# Design review: a minibinder for a DUF4411 family protein

The target is a DUF4411 family protein from Alphaproteobacteria, with the sequence: MARYCLDTSWISNPLIEMPPDVHVSLWSKVIEMIRAGHFCWTMEIWEELNGSIHGDVGQCLADCKDECCLEVGKGPWDWERYLTLVEDYRVKYKHFISEYNGNRKGTIGVNDCSIVALGATLCLPVASMERRNTNPSPIRIRIPELCDQEGVAHFDLTELLRNERITL

The starting design is a 65-residue minibinder: QRRFRFRSIAFLIFLALFRQARRRFPNGSGSSGSSSSFEDALYQLYRAVRDIYRRLDDRRRRRRR

Folding the sequences together gives this model.
Amino acid sequence: MARYCLDTSWISNPLIEMPPDVHVSLWSKVIEMIRAGHFCWTMEIWEELNGSIHGDVGQCLADCKDECCLEVGKGPWDWERYLTLVEDYRVKYKHFISEYNGNRKGTIGVNDCSIVALGATLCLPVASMERRNTNPSPIRIRIPELCDQEGVAHFDLTELLRNERITL
Amino acid sequence: QRRFRFRSIAFLIFLALFRQARRRFPNGSGSSGSSSSFEDALYQLYRAVRDIYRRLDDRRRRRRR
Repeated sequence: MARYCLDTSWISNPLIEMPPDVHVSLWSKVIEMIRAGHFCWTMEIWEELNGSIHGDVGQCLADCKDECCLEVGKGPWDWERYLTLVEDYRVKYKHFISEYNGNRKGTIGVNDCSIVALGATLCLPVASMERRNTNPSPIRIRIPELCDQEGVAHFDLTELLRNERITL
Repeated sequence: QRRFRFRSIAFLIFLALFRQARRRFPNGSGSSGSSSSFEDALYQLYRAVRDIYRRLDDRRRRRRR
């Protein structure tokens, strides 16, 4: 049963900073959680995952796609609420959305809106490595601030491992 | 992240069309057990367009190697 909505950064950032050839126990636990079905995502996030994450972790994500990727129009999950929330966030947060603002850096994209909308729809936390903004900005927010605004919990790598009571 | 991310723009266009479809068919027209077949069909069309762009990007990157 899914416990977290997976943003690509939760995998891709640690792959760079804590590579699997050195951090063997970390990635063994991450693969174990993926295969246990603890993560879910939508097709929009799947394309990011599939395009940017390679190696054993990437293969693990691909092996689990049919069970972990929630598809609009399929299954009992509330995909209509999901689409409604993504569209509501597109309008509400348009000023912050990179695609509408010249691909502005340091702010959310529409895929970030979609993963937070999934979290709101499923009442599940979002897993992401984006850092909280310590200085408020009228033109930039990140996933944690979007989560706060929409009442969705957010876990980075350490927070999620702690929540799962995993030590390495 | 270079190149405006066509696929994200396709998703933005779909969401705007989804809003217009909701205005034209405001109640979903079905019972609680029936999904909106038009909104689902619109989403699937968007996915098909997005997948074509993905395949074209993949072929271009491989052909140059």

The site is mostly helical and rich in acidic side chains. Target L83, V86 and V110 form a nonpolar patch, with target E87, R90, E99 and Y100 nearby, and binder helix 1 covers this area with F11, L12, F14, L15 and F18. Binder helix 2 meets target E44 and E47, the target loop around V72, and target E80.

Every gain, loss and neutral effect described here is a computational estimate, and the structures too are computed rather than measured. Each design adds binder mutations to the best design so far, called the incumbent, and is compared with it.

## The polar edges and the start of helix 1

The first design combines R19H, R22Y, E39Y and Q44F. Binder R19 forms salt bridges with target E87 and D88, while binder R22 rests on target T84. Binder E39 lies near the like-charged target E80, and binder Q44 hydrogen bonds to the backbone of target V72. Were the binder to take on these mutations, the predicted result would be a large loss of binding. The variant cannot be placed reliably on the target. Lost polar pairings are a plausible cause, but no single mutation can be blamed.

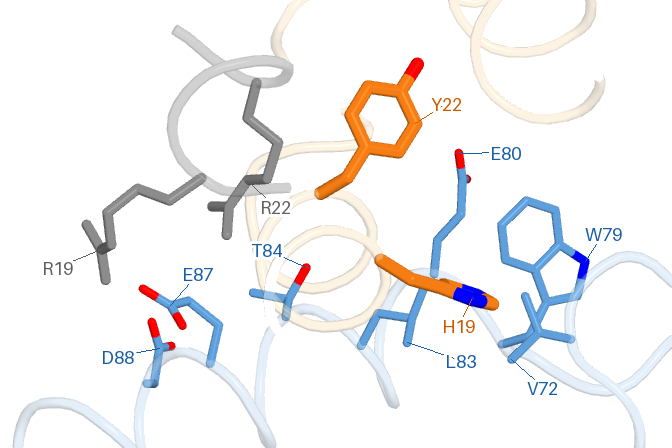
R19H and R22Y laid onto the earlier pose, with old side chains gray, new ones orange and target residues, including T84, E87 and D88, blue. Only one of the repeated predictions is pictured each time, with dashes for its possible hydrogen bonds; the discussion ignores those that don't recur across predictions.

Q44D alone changes the helix 2 glutamine that bonds to the backbone of target V72. Against this target, Q44D is predicted to be unfavorable. Its pose is uncertain, but aspartate is shorter, lacks the amide's hydrogen bond donor and brings negative charge to an acidic surface, any of which could matter.

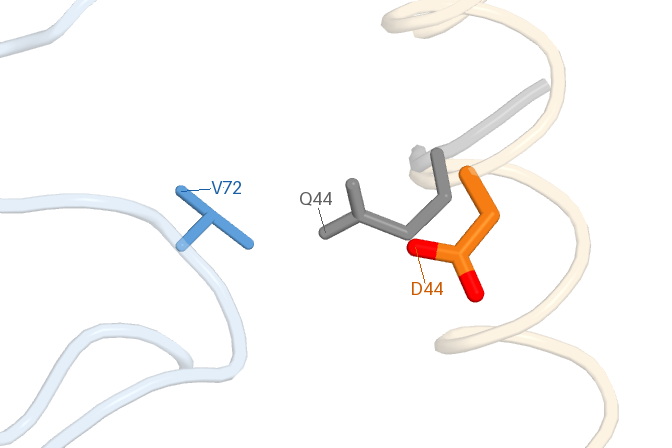
Q44D beside target V72.

Q1H, R7F and L12V come together. Binder Q1 has no stable partner, and binder R7 only grazes target E47, whereas binder L12 nestles among target R90, E99, Y100 and V110. Model output for the combination: greatly impaired binding. No dependable binding mode emerges. L12V is the natural suspect, since a shorter, branched valine may not reach the same neighbors, but its effect is not isolated.

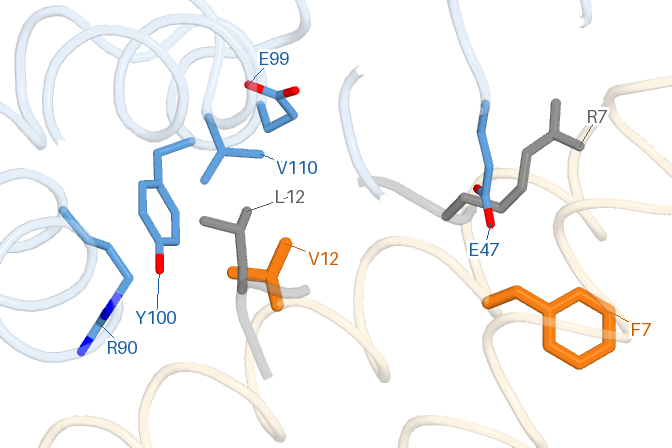
L12V and R7F laid onto the earlier pose, with target E47, R90, E99, Y100 and V110.

R47H replaces a helix 2 arginine that lies against target M43 and forms salt bridges with target E44 and E47. Status of R47H: predicted affinity diminished versus the incumbent. The histidine's contacts are unresolved. Being shorter and mostly neutral, it is probably a poor substitute beside these carboxylates.

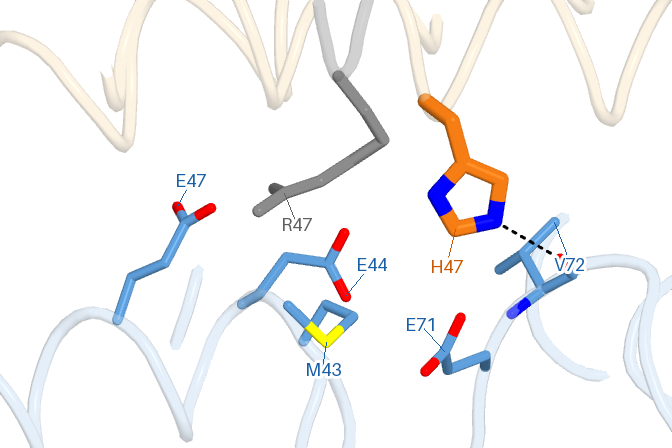
R47H with target M43, E44, E47, E71 and V72.

F4R, S8R and D40R each introduce an arginine. Binder F4 makes no lasting contact, binder S8 hydrogen bonds to target E99, and binder D40 skims target V72, G73 and W79. Were the binder to adopt all three, the expected result would be an improvement in binding, and this design becomes the incumbent.

Binder R8 forms salt bridges with target E48 and E99 and touches target V110. Binder R40 bonds to the backbone of target G73 and lies against target W79, while binder R4 has no steady partner. Elsewhere, binder R7 gains a salt bridge with target E47, and binder F11, Y43 and Y46 give up some packing. A better charge match to the acidic site is the likely reason, though the credit cannot be divided.

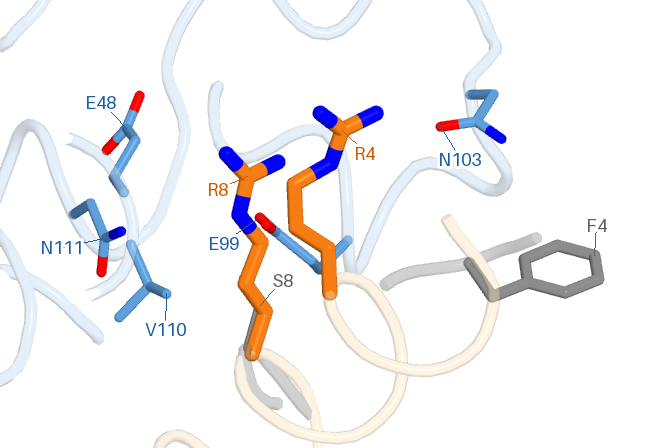
S8R and F4R with target E48, E99, N103, V110 and N111.

## The nonpolar face of helix 1 and its flanks

F14Y adds a hydroxyl to the binder ring that rests on target L83. The pairing of F14Y with the target is computed to be strongly unfavorable. With no trustworthy pose, the reason is an inference: the hydroxyl may be crowded, or buried without a hydrogen bond partner.

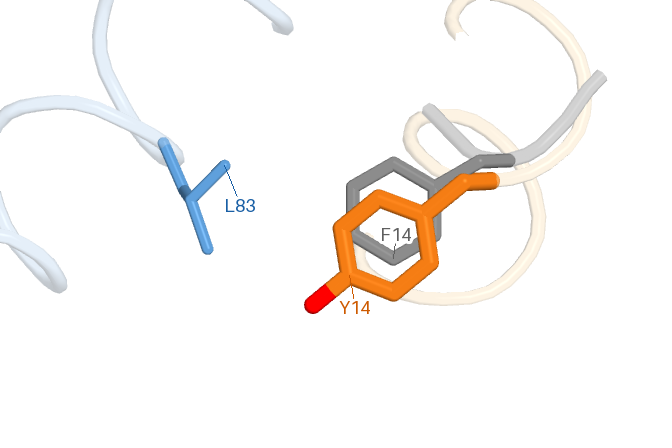
F14Y beside target L83.

R7M, R19S and Y43E span both helices. Binder R7 pairs with target E47, and binder R19 with target E87 and D88. Binder Y43 hydrogen bonds to target E44 and touches target V72. Model output for this set: severely impaired binding, with no settled placement. Removing two positive charges while putting a carboxylate near target E44 plausibly spoils the charge match.

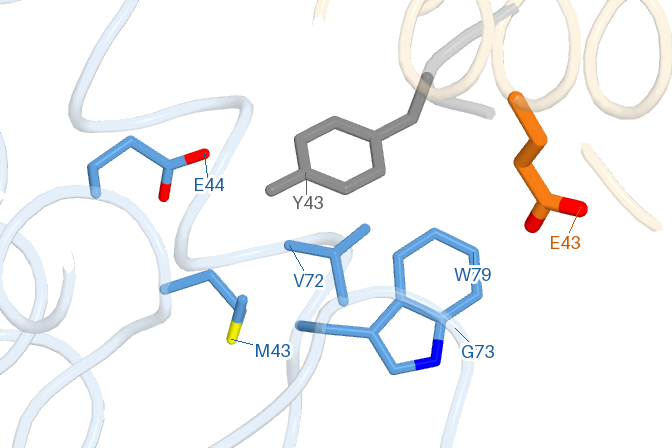
Y43E laid onto the earlier pose, with target M43, E44, V72, G73 and W79.

L15Y enlarges a central helix 1 leucine that sits against target V86, E87 and R90. Status of L15Y: predicted affinity sharply diminished versus the incumbent. The complex is poorly defined, and the space that holds leucine may be too tight for a long, rigid ring.

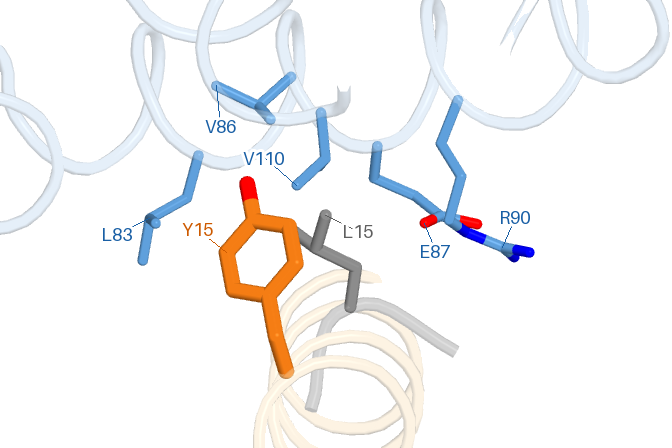
L15Y laid onto the earlier pose, with target L83, V86, E87, R90 and V110.

L12F changes the binder leucine enclosed by target R90, E99, Y100 and V110. Were the binder to take on L12F, the modelled result would be a large loss of binding. No reliable contacts can be read from it. Since phenylalanine is also hydrophobic, size or shape is the likely problem, and a close fit to leucine would also agree with the design containing L12V.

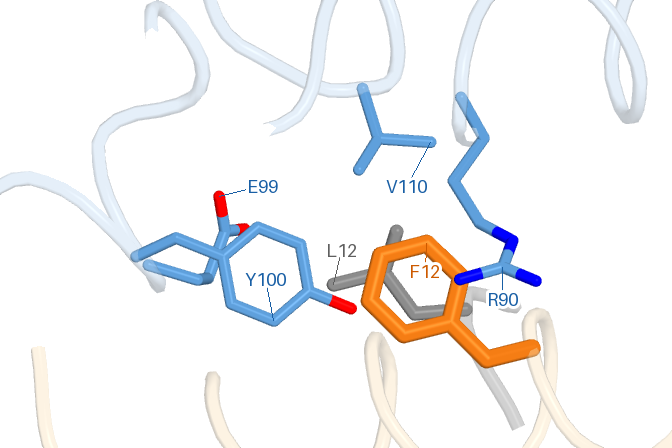
L12F among target R90, E99, Y100 and V110.

F11L, F14T and E39M follow. Binder F11 reaches target E44, V86 and V110, binder F14 covers target L83, and binder E39 sits near target E80. For this target, the set is predicted to be highly unfavorable, and its pose is undetermined. Losing both rings probably removes more packing than any relief of charge repulsion can repay, and threonine may also weaken the helix.

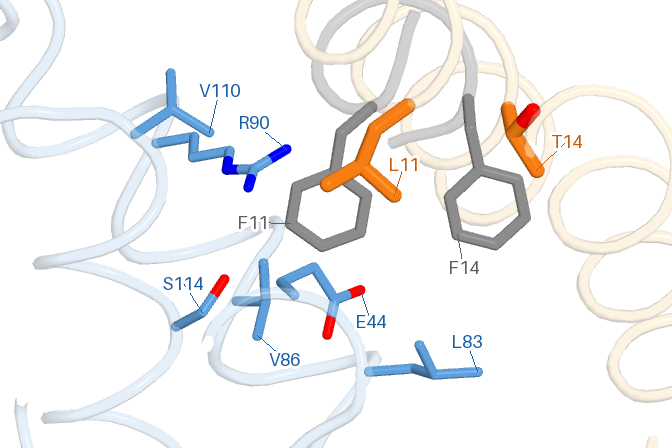
F11L and F14T with target residues including E44, L83, V86 and R90.

## The arginines around the nonpolar patch

R19I, E39F and R40K alter the rim. Binder R19 pairs with target E87 and D88, and binder E39 neighbors target E80. Binder R40 bonds to the backbone of target G73 and leans on target W79. Model output for these mutations: much weaker binding. The variant has no credible docked position. Isoleucine cannot make salt bridges and lysine lacks arginine's flat, bonding head group, but their separate effects are unknown.

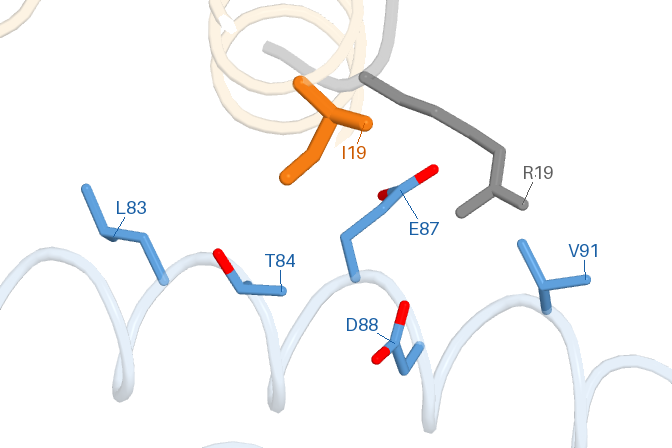
R19I with target L83, T84, E87, D88 and V91.

The next design carries R8H, F18H, R19W and R47M. Binder R8 pairs with target E48 and E99, binder R19 with target E87 and D88, and binder R47 with target E44 and E47. Binder F18 touches target L83. Status of the four together: predicted affinity far below the incumbent's. The new contacts cannot be assigned. Stripping this much positive charge while making a nonpolar contact more polar offers several possible causes.

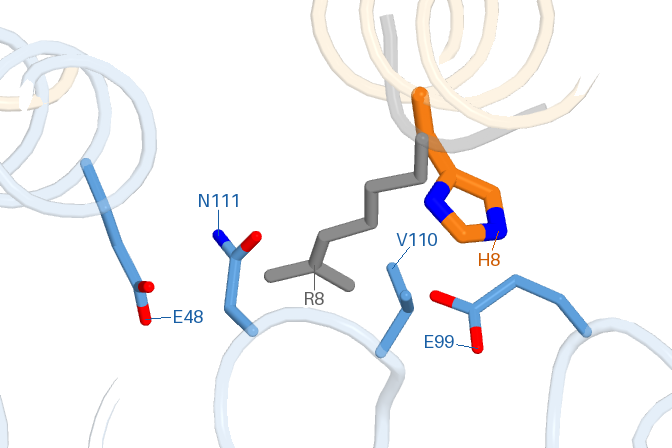
R8H laid onto the earlier pose, with target E48, E99, V110 and N111.

R7M now appears alone, replacing the binder arginine that forms a salt bridge with target E47. Were the binder to take on R7M, the predicted result would be better binding, so it is carried forward. Binder M7 has no persistent contact in this model. Binder R4 gains a hydrogen bond to target S52, and binder R47 loses its salt bridge with target E44. These contacts do not clearly explain the gain, though less repulsion within the arginine-rich start of helix 1 is possible. The result suggests that R19S, Y43E or both drive the loss in the earlier design containing R7M.

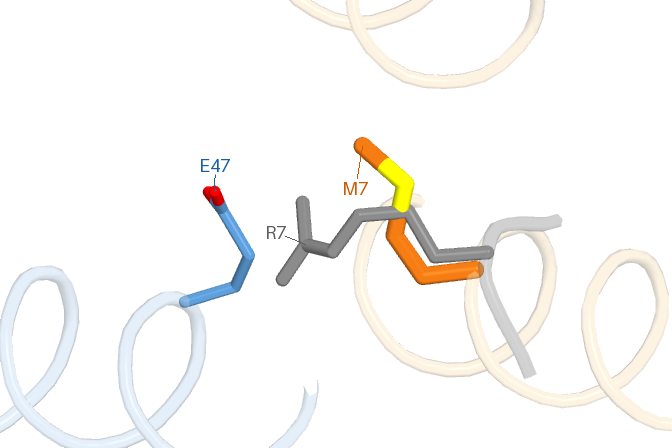
R7M beside target E47.

L15V shortens the binder leucine lying against target V86, E87 and R90. The match of L15V to the target is computed to be very unfavorable, with no convincing pose. Valine reaches less far and suits helices less well. As tyrosine also fares badly here, the position appears to need leucine's particular size and shape.

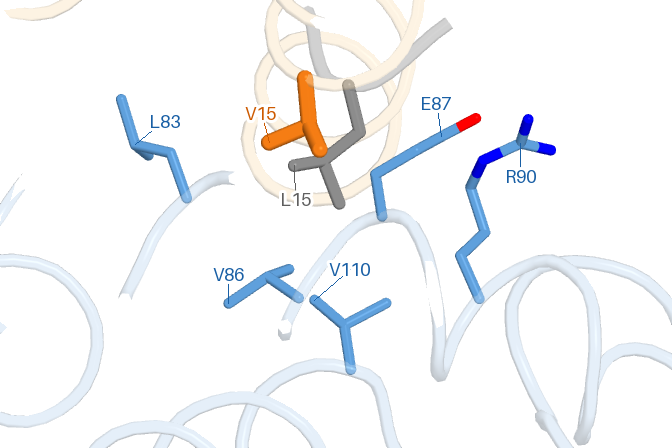
L15V with target L83, V86, E87, R90 and V110.

R5Q, R22Y and R40Y each remove an arginine. Binder R5 has no regular partner, binder R22 only brushes target T84, and binder R40 engages target W79 and the backbone of target G73. Model output for the trio: heavily impaired binding. The bound arrangement is unclear. The loss may reflect the missing backbone bond or, more broadly, reduced positive charge.

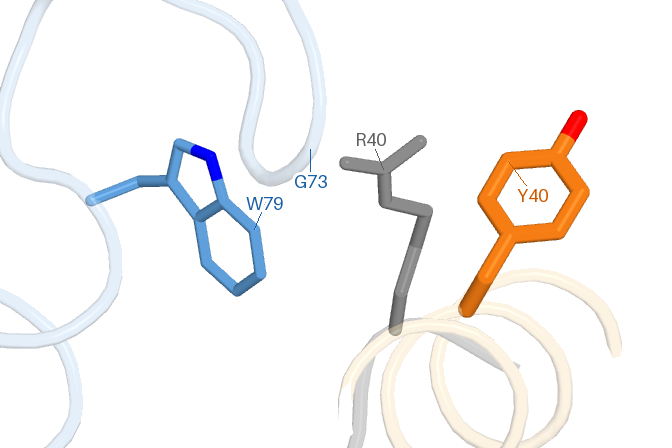
R40Y laid onto the earlier pose, with target G73 and W79.

A16E, R19A and A48G come next. Binder A16 lies at the edge of contact with target E87 and R90. Binder R19 forms a salt bridge with target E87 and touches target V91, while binder A48 has no steady contact. Status of this set: predicted affinity improved over the incumbent, which it replaces.

Binder E16 forms a salt bridge with target R90 and a hydrogen bond with target Y100. Binder A19 still touches target E87, and binder R47 gains a salt bridge with target E71. The new glutamate plausibly helps by using a basic spot in an acidic site, although it is not tested alone. Arginine at binder position 19, replaced in several losing designs, is dispensable in this setting.

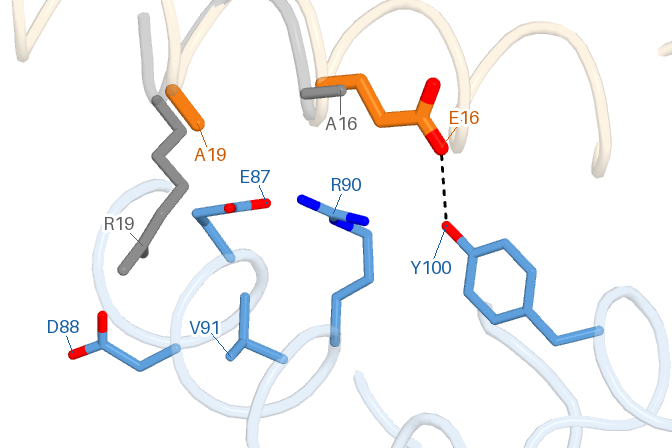
R19A and A16E with target E87, D88, R90, V91 and Y100.

## Helix 2 and the binder's N-terminal end

E16A, Y43M and R50N each change a polar contact. Binder E16 engages target R90 and Y100. Binder Y43 hydrogen bonds to target E44 and touches target V72, and binder R50 forms a salt bridge with target E44. Were the binder to accept these mutations, the expected result would be a large loss of binding.

The pose shifts. Binder A16 has no stable contact, binder M43 lies against target V72 and W79, and binder N50 touches target M43. Binder R8 loses target V110 and binder L12 loses target R90, while binder R4, F11 and F14 find new contacts. Removing polar anchors from both helices at once probably lets the binder slide.

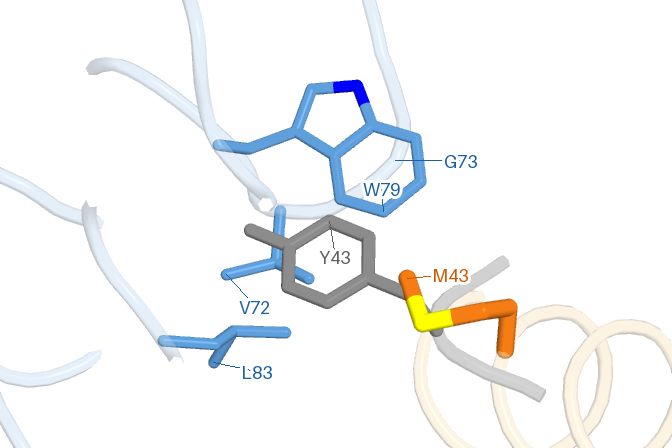
Y43M with the old binder laid onto the new pose, beside target V72, G73, W79 and L83.

Another design combines R4Q, E39R, Y43V and Q44S. Binder R4 hydrogen bonds to target S52, and binder E39 remains near target E80. Binder Y43 contacts target E44 and V72, while binder Q44 now only grazes target V72. Against the target, this combination is predicted to be favorable, and it becomes the incumbent.

Binder Q4 keeps the bond to target S52 and touches target E48. Binder R39 lies along target W79 and E80, binder V43 meets target G73 and W79, and binder S44 has no lasting contact. Binder F11 gains target Y82, and binder Y46 settles against target E44 and V72. Some interactions lapse, including the bond from binder R40 to target G73.

Relief of repulsion at target E80 and repacking around the smaller valine are plausible contributors, though neither is isolated. Tyrosine is evidently not required at binder position 43, so its removal alone is a doubtful explanation for the earlier losses.

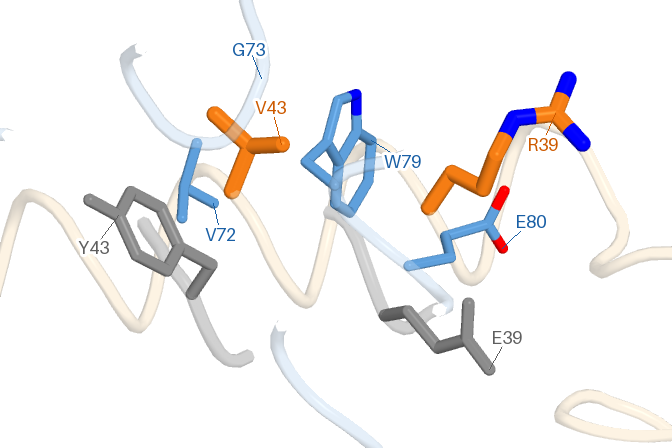
Y43V and E39R with the old binder laid onto the new pose, beside target V72, G73, W79 and E80.

R3F, Q20R and F38Y are made together. Binder R3 makes glancing contact with target E47, and binder Q20 and F38 have no steady target partners. Model output for this design: essentially unaltered binding, so the incumbent stays. Binder F3 rests on target E47, while binder R20 and Y38 remain unengaged. These positions are probably too peripheral to matter much.

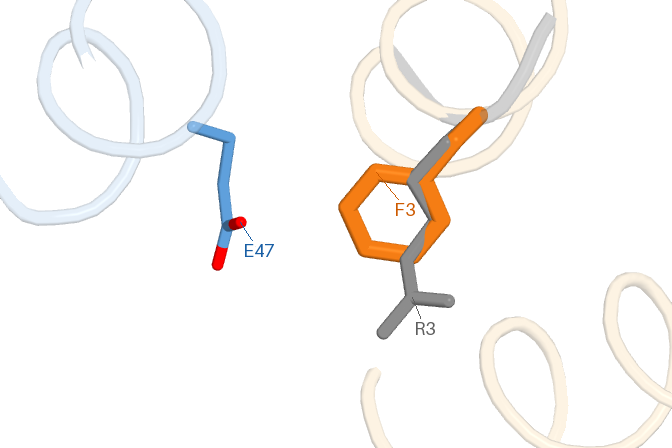
R3F beside target E47.

## The interface as a whole

The best design carries F4Q, R7M, S8R, A16E, R19A, E39R, D40R, Y43V, Q44S and A48G, and is predicted to bind far better than the start.

Its sequence is: QRRQRFMRIAFLIFLELFAQARRRFPNGSGSSGSSSSFRRALVSLYRGVRDIYRRLDDRRRRRRR

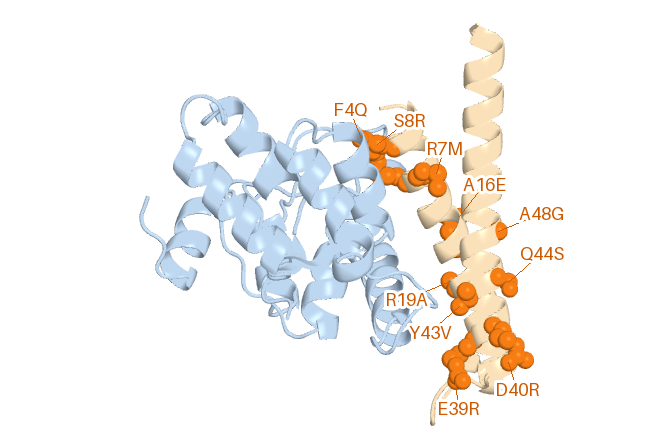
The whole final complex, with the target pale blue, the binder pale orange and side chains that differ from the start as orange spheres.

The predictions favor an unchanged hydrophobic face on binder helix 1, made of F11, L12, F14, L15 and F18, over target L83, V86, V110 and their neighbors. The evidence is firmest for leucine at binder positions 12 and 15 and phenylalanine at 14, where single mutations cause large predicted losses. Support for binder F11 and F18 rests on their contacts and on combined mutations.

Around that face, the predictions favor side chains matched to their local partners. On helix 1, these are an arginine at binder position 8 for target E99, a glutamate at 16 for target R90 and Y100, and a hydrogen bonding group at 4 for target S52. On helix 2, they are binder R39 and a compact V43 near target W79, binder Y46 at target E44, and binder R50 at target E44 and E47. These preferences come from contacts and grouped mutations, so they are less certain.

Positive charge generally suits the site, but not every salt bridge needs keeping: methionine is preferred to arginine at binder position 7, and alanine is accepted at 19. The predictions argue against resizing the core leucines, adding a hydroxyl to binder F14 or removing polar anchors from both helices together. At least in the starting design, they also disfavor aspartate at binder position 44 and histidine at 47.